Target, Phi92_gp140: MATVVKKKRLHELDSYDGDKSSAVALISVDEKEYKLPLSEIGGGADANPIQNLSGADGIVEIDPNIADDFIIRLGDPTTALSITPITDPVPGTRYELLLTLRQGTGANKITWPASVKWPNGAEPPLSYTLDAEDVLSLSSTDGGTTWKGAICGTGY

Starting minibinder: SIYRDYKEQLERGKQLPPEQKQEYLLNIFDMFRQYVPEEFMDEFDELEREAEEADPSTVEEMMERMKEFIQKVEQSQ

Predicted starting complex, target first:
Amino acid sequence: MATVVKKKRLHELDSYDGDKSSAVALISVDEKEYKLPLSEIGGGADANPIQNLSGADGIVEIDPNIADDFIIRLGDPTTALSITPITDPVPGTRYELLLTLRQGTGANKITWPASVKWPNGAEPPLSYTLDAEDVLSLSSTDGGTTWKGAICGTGY
Amino acid sequence: SIYRDYKEQLERGKQLPPEQKQEYLLNIFDMFRQYVPEEFMDEFDELEREAEEADPSTVEEMMERMKEFIQKVEQSQ
């Protein structure tokens, strides 16, 4: 060995206050050491980013694998919503999405995918008013196969 | 008022690309139907049929006619 490494006690270490996105932790499992990216330790301590979307050619896709909060500007007369399948869904997990639908001109319709179910089978109307926003939640308990929709608030 | 809102929606619809105007106009017919009094329903239905059959070059004229219809309904209330 060409280099002698001096051990430091925990209190001798400097605090790190920089970018943690590439940091790793040292863990021990069954007396063997591994490195674990900090991104895999604990749940998301950061707030989930909001995805701002505008449809293209009458279609907007939301991807639960990368975000769970979306603001969708409805500019086309009718926009079809598509929900990307969840990759390797975790059993026993509830997946929730929050959607804000913003009227671009006031008479913009949305077509919900068949996987979205509404209370009593009654699809809610949007607030068809200039620049209005409607907030809806979608909840899945079967890994994204079906989504139960609910109105959170309308006509903002 | 709802009448002012729908008239403004028609005006904003004129800003859309030509290929989108007709579907937008027909959305407004669908949504406004609930506010049309029985005495105006025959006129409404005829105007809607004309809008469905309009060619792209006359859609803005149909939007203006729909705005005039909404004004007529508003004034009768």

All structures and binding changes here are computed predictions, not laboratory measurements.

## Mutant 1

Problem: Is predicted binding to the target diminished by p.Glu23Ile?

Solution: Yes, greatly. In the parent (the best design so far), Glu23 on binder helix 2 touches target Pro77 and hydrogen-bonds to Thr78. Isoleucine cannot make that bond, which may be why the mutant has no reliable placement.

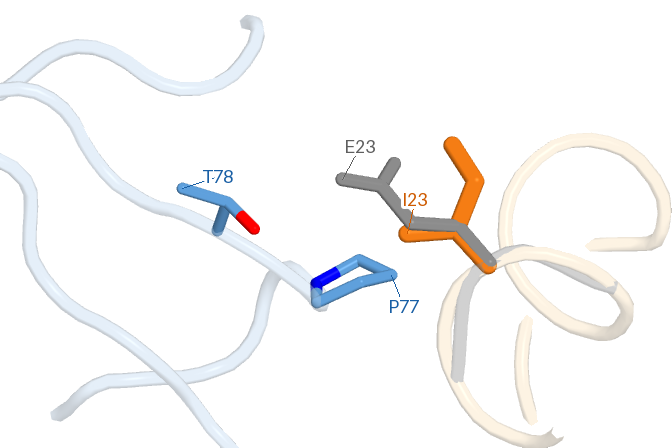
p.Glu23Ile laid onto the parent's pose, with the old side chain gray, the new orange, and target Pro77 and Thr78 blue. Dashes in these pictures mark polar contacts in a single prediction; only those that persist from model to model count as bonds in the text.

## Mutant 2

Problem: Gain, loss or no change from p.Asn27Asp?

Solution: A predicted loss, with an uncertain pose. Binder Asn27, on helix 2, hydrogen-bonds to the target backbone at Pro77 and Ala107. Aspartate has a similar shape but lacks the amide's hydrogen-bond donor, which this site probably needs.

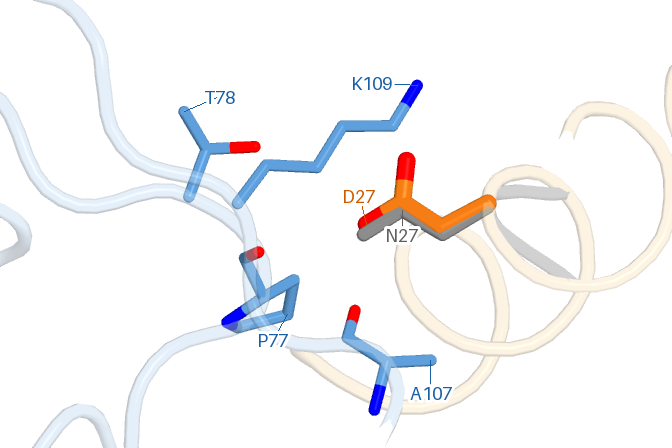
p.Asn27Asp overlaid on the parent's pose, with target Pro77, Ala107 and Lys109.

## Mutant 3

Problem: Does p.Gln20Tyr enhance modelled binding?

Solution: No, it reduces it. Gln20, on binder helix 2, hydrogen-bonds to target Asp76 and rests against Pro77. The mutant cannot be placed with confidence; a rigid ring may fit this loop poorly.

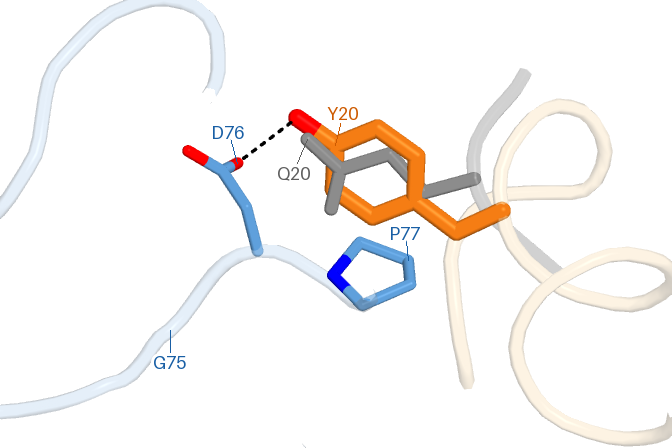
p.Gln20Tyr beside target Asp76 and Pro77.

## Mutant 4

Problem: True or false: p.Glu8Arg would cost the binder some binding.

Solution: True, predicted binding falls steeply. Glu8, on binder helix 1, lies against target Leu130, and the mutant finds no dependable pose. Charge reversal may matter, but that contact does not explain the loss.

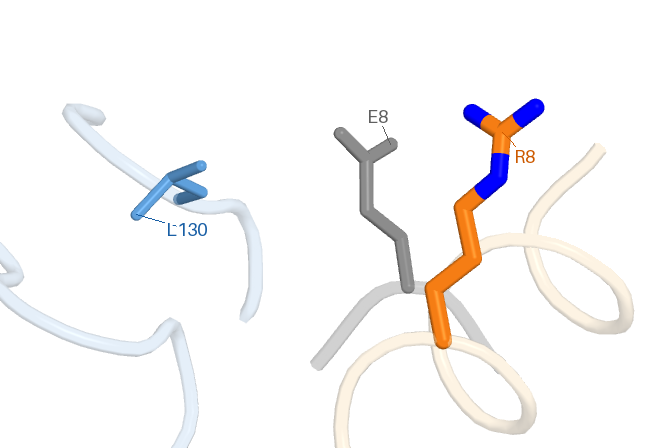
p.Glu8Arg beside target Leu130.

## Mutant 5

Problem: Is p.Met31Tyr harmful or helpful?

Solution: Helpful, by prediction, and the mutant becomes the parent. Met31, on binder helix 2, contacts target Ala107, Lys109 and Tyr128. Tyrosine keeps these, reaches Leu126 and hydrogen-bonds to the Asn108 backbone. Its ring plausibly fills this patch better, though contacts also shift elsewhere, with binder Tyr6 now meeting target Tyr128.

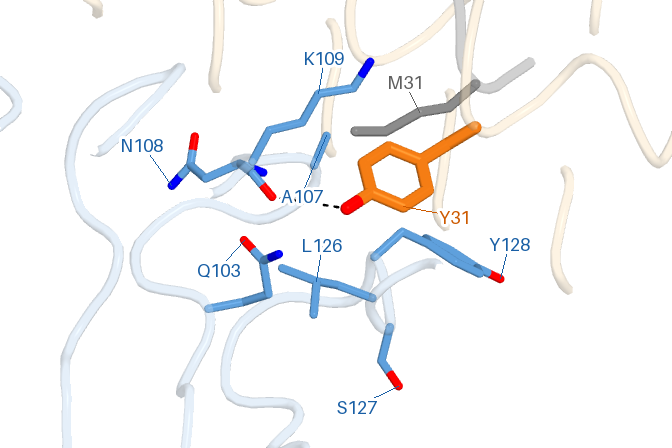
p.Met31Tyr among target Ala107, Asn108, Lys109, Leu126 and Tyr128.

## Mutant 6

Problem: Is computed binding diminished by p.Gln9Asn?

Solution: No, it is greatly enhanced, and the substitution joins Tyr31 in the parent. On binder helix 1, Asn9 still touches target Gly106 and hydrogen-bonds to the Tyr128 backbone, but stops packing against Tyr128. Binder Asp5, Tyr24 and Ile28 gain packing with target Tyr128, Thr105 and Ala107 respectively, while some other contacts lapse. The shorter amide may let the helices settle closer.

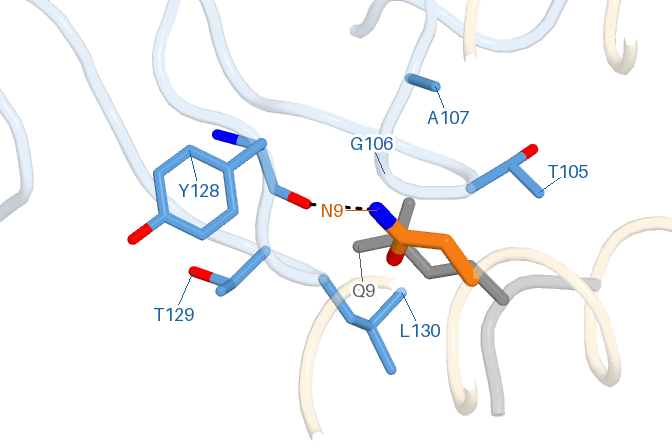
p.Gln9Asn with target Gly106 and Tyr128.

## Mutant 7

Problem: Gain, loss or no change from p.Tyr24His?

Solution: A modelled loss. Tyr24, on binder helix 2, spans target Pro77, Thr105 and Ala107 and hydrogen-bonds to the Thr105 backbone. Histidine retains only the Ala107 contact, suggesting that it is too short to bridge the two loops.

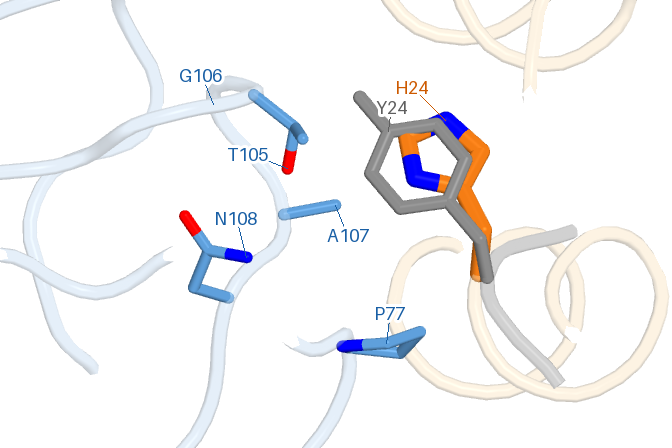
p.Tyr24His with target Pro77, Thr105 and Ala107.

## Mutant 8

Problem: Does p.Arg12Val enhance binding?

Solution: No, it sharply reduces predicted binding and leaves the pose unresolved. Arg12, on binder helix 1, hydrogen-bonds to the backbone of target Thr105 and leans on Leu130. Short, nonpolar valine cannot supply the bond and probably lacks the reach for that packing.

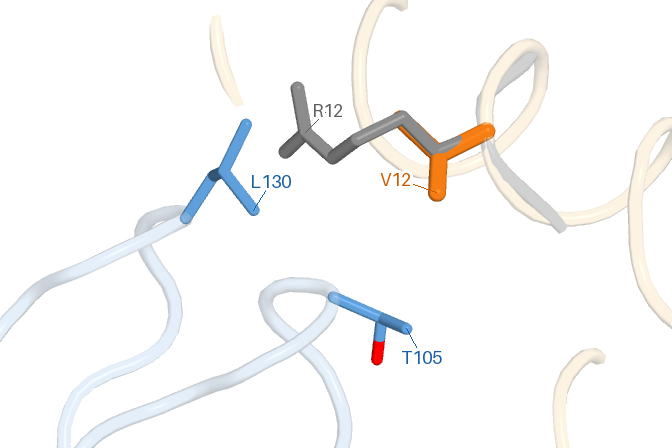
p.Arg12Val with target Thr105 and Leu130.

## Mutant 9

Problem: True or false: p.Glu23Arg would cost some binding.

Solution: True, binding is expected to weaken. Binder Arg23 still touches target Pro77 but loses the hydrogen bond to Thr78. Together with the isoleucine result, this suggests that Thr78 favors an acceptor such as glutamate.

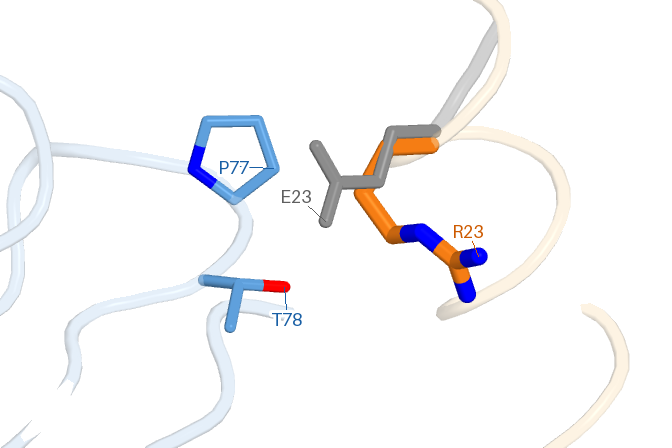
p.Glu23Arg beside target Pro77 and Thr78.

## Mutant 10

Problem: Is p.Asp5Trp harmful or helpful?

Solution: Very harmful, as modelled. Asp5, on binder helix 1, sits against target Tyr128 and Thr129. No trustworthy pose emerges with tryptophan, so either added bulk or lost charge could be responsible.

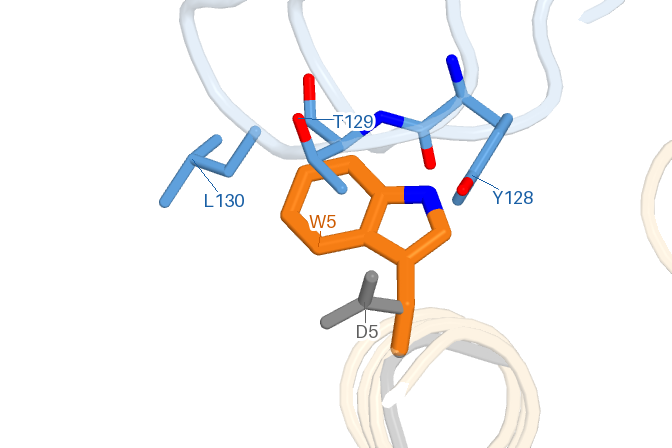
p.Asp5Trp overlaid on the parent's pose, with target Tyr128 and Thr129.

## Mutant 11

Problem: Is predicted binding diminished by p.Tyr31Phe?

Solution: No, it is essentially undiminished, though the parent keeps Tyr31. Binder Phe31 still meets target Ala107 and Lys109 without the hydrogen bond to Asn108. The ring therefore seems to matter more than the hydroxyl.

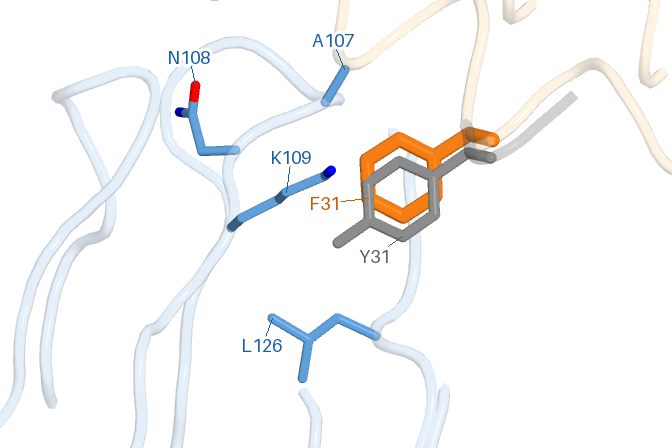
p.Tyr31Phe with target Ala107, Asn108 and Lys109.

## Mutant 12

Problem: Gain, loss or no change from p.Gln20Phe?

Solution: A large computed loss. Binder Phe20 touches target Pro77 but cannot hydrogen-bond to Asp76. Binder Asn9, Tyr24 and Ile28 also lose packing with target Gly106, Pro77 and Ala107 respectively. Although other contacts form, the ring may disturb how the binder sits.

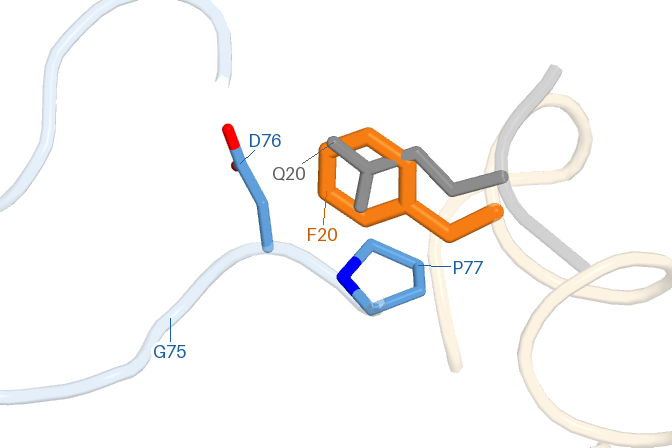
p.Gln20Phe beside target Asp76 and Pro77.

## Mutant 13

Problem: Does p.Gln20Asn enhance binding?

Solution: No, predicted binding is about the same, and Gln20 stays. Binder Asn20 keeps the contact with target Pro77 but drops the Asp76 hydrogen bond. That bond thus appears dispensable, pointing to bulk or shape as the trouble with both aromatic substitutions.

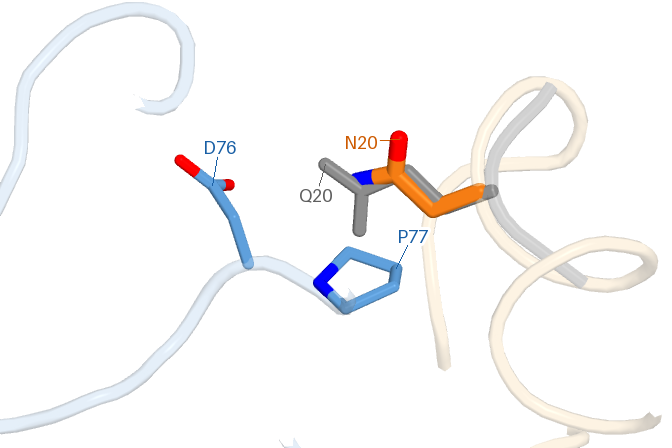
p.Gln20Asn beside target Asp76 and Pro77.

## Mutant 14

Problem: True or false: p.Asp5Phe would cost some binding.

Solution: True, much of the modelled binding is lost. Like tryptophan, phenylalanine leaves the binder's placement uncertain. The site beside target Tyr128 and Thr129 seems to prefer a small acidic residue to a large ring.

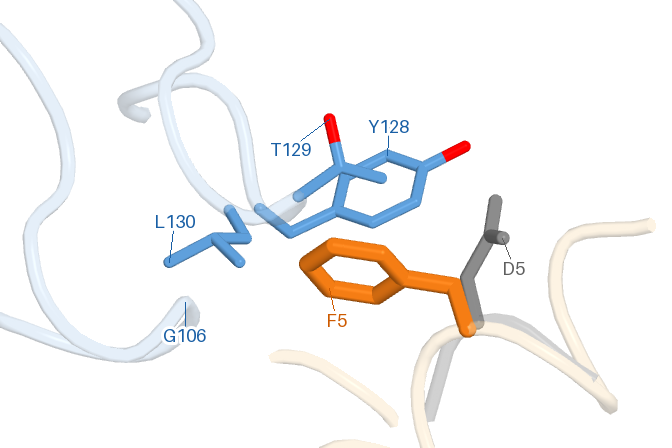
p.Asp5Phe overlaid on the parent's pose, with target Tyr128 and Thr129.

## Mutant 15

Problem: Is p.Arg12Ala harmful or helpful?

Solution: Very harmful, by prediction. Binder Ala12 touches target Thr105 but loses both the backbone hydrogen bond and the Leu130 contact. As with valine, arginine's length and polar tip are probably what is missing.

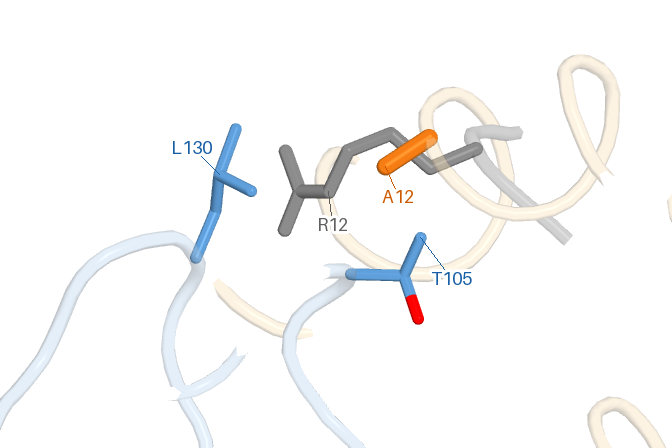
p.Arg12Ala with target Thr105 and Leu130.

## Mutant 16

Problem: Is computed binding diminished by p.Asn27Leu?

Solution: Yes, severely, and no clear pose results. Leucine is close to binder Asn27 in size but cannot hydrogen-bond to the target backbone at Pro77 and Ala107. Since aspartate also fares poorly, the amide itself appears important.

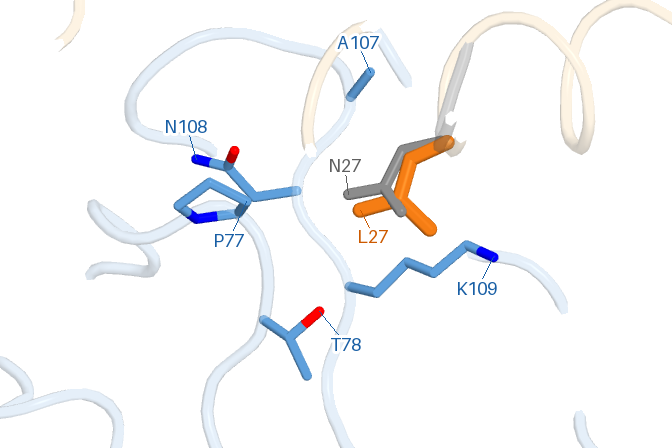
p.Asn27Leu overlaid on the parent's pose, with target Pro77, Ala107 and Lys109.

## Mutant 17

Problem: Gain, loss or no change from p.Tyr6Val?

Solution: No appreciable change is predicted, so the parent stands. On binder helix 1, valine contacts target Tyr128 as tyrosine does. Binder Ile2 and Asp5 lose touch with that residue while Asn9 gains packing on it, shifts that may offset one another.

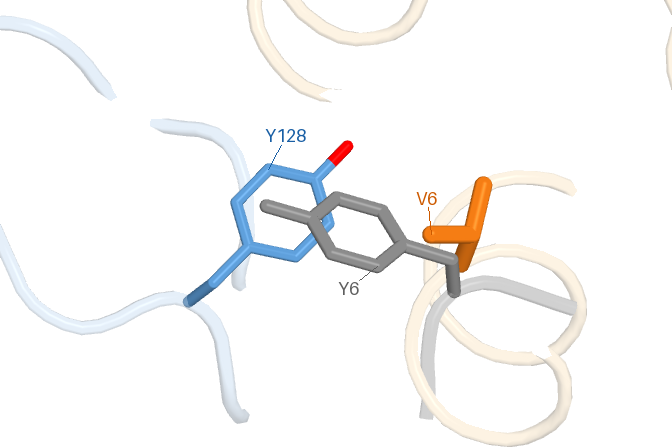
p.Tyr6Val beside target Tyr128.

## Mutant 18

Problem: Does p.Tyr6Phe enhance binding?

Solution: Yes, it enhances predicted binding and is carried forward. Binder Phe6 stays against target Tyr128, which gains packing from binder Tyr31 and Tyr35 and loses it from Ile2 and Asp5. Dropping the hydroxyl while keeping the ring may allow a snugger aromatic cluster.

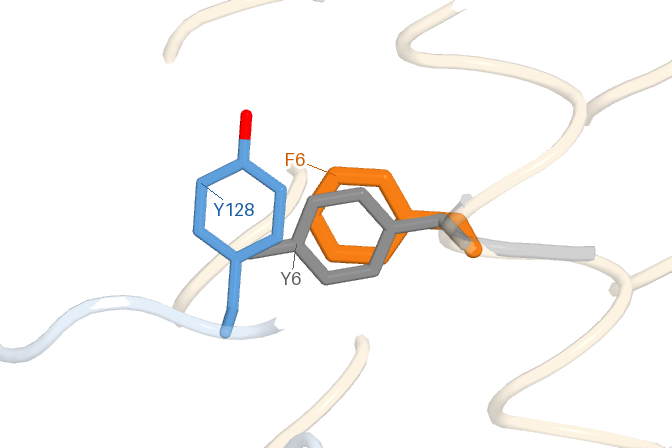
p.Tyr6Phe beside target Tyr128.

## Mutant 19

Problem: True or false: p.Tyr35Thr would cost some binding.

Solution: False; modelled binding is roughly retained, and the parent keeps Tyr35. On binder helix 2, that tyrosine packs against and hydrogen-bonds to target Tyr128, whereas threonine makes no lasting contact. The contacts do not explain this tolerance.

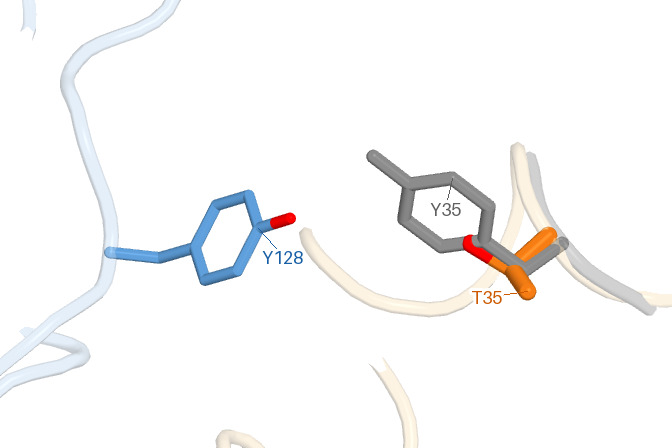
p.Tyr35Thr with target Tyr128.

## What the predictions favor

The best design combines p.Tyr6Phe/p.Gln9Asn/p.Met31Tyr. It has a confidently modelled interface and is predicted to bind far better than the starting design.

Final sequence: SIYRDFKENLERGKQLPPEQKQEYLLNIFDYFRQYVPEEFMDEFDELEREAEEADPSTVEEMMERMKEFIQKVEQSQ

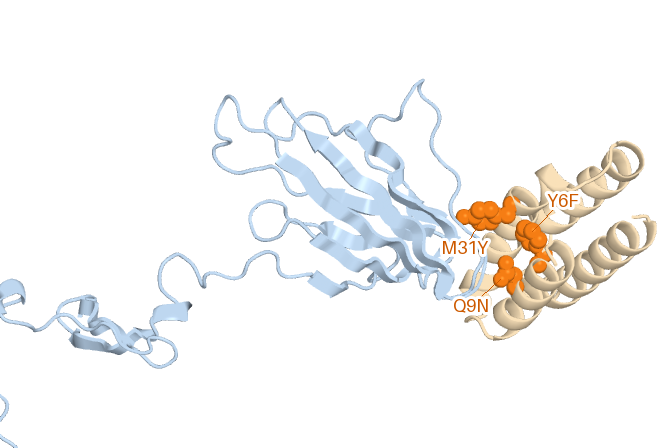
The final complex, with the target pale blue, the binder pale orange, and binder Phe6, Asn9 and Tyr31 as orange spheres.

The predictions favor a binder that hydrogen-bonds to the backbone of the target's loops with side chains of suitable length. Binder Asn9 offers a short amide to target Tyr128, and binder Asn27 offers another to target Pro77 and Ala107. The binder's longer Arg12 and Tyr24 both reach target Thr105.

Around these bonds, they favor an aromatic ring at binder position 31, against target Ala107 and Lys109, and phenylalanine at position 6, against target Tyr128. Glutamate is preferred at binder position 23, aspartate at 5 and either amide at 20, while 35 tolerates threonine. Binder Asp30 forms a salt bridge with target Lys109, but its contribution is untested.

The binder changes to avoid, by these predictions, are aromatic rings at 5 or 20, arginine at 8, short nonpolar residues at 12, isoleucine or arginine at 23, histidine at 24, and loss of the amide at 27.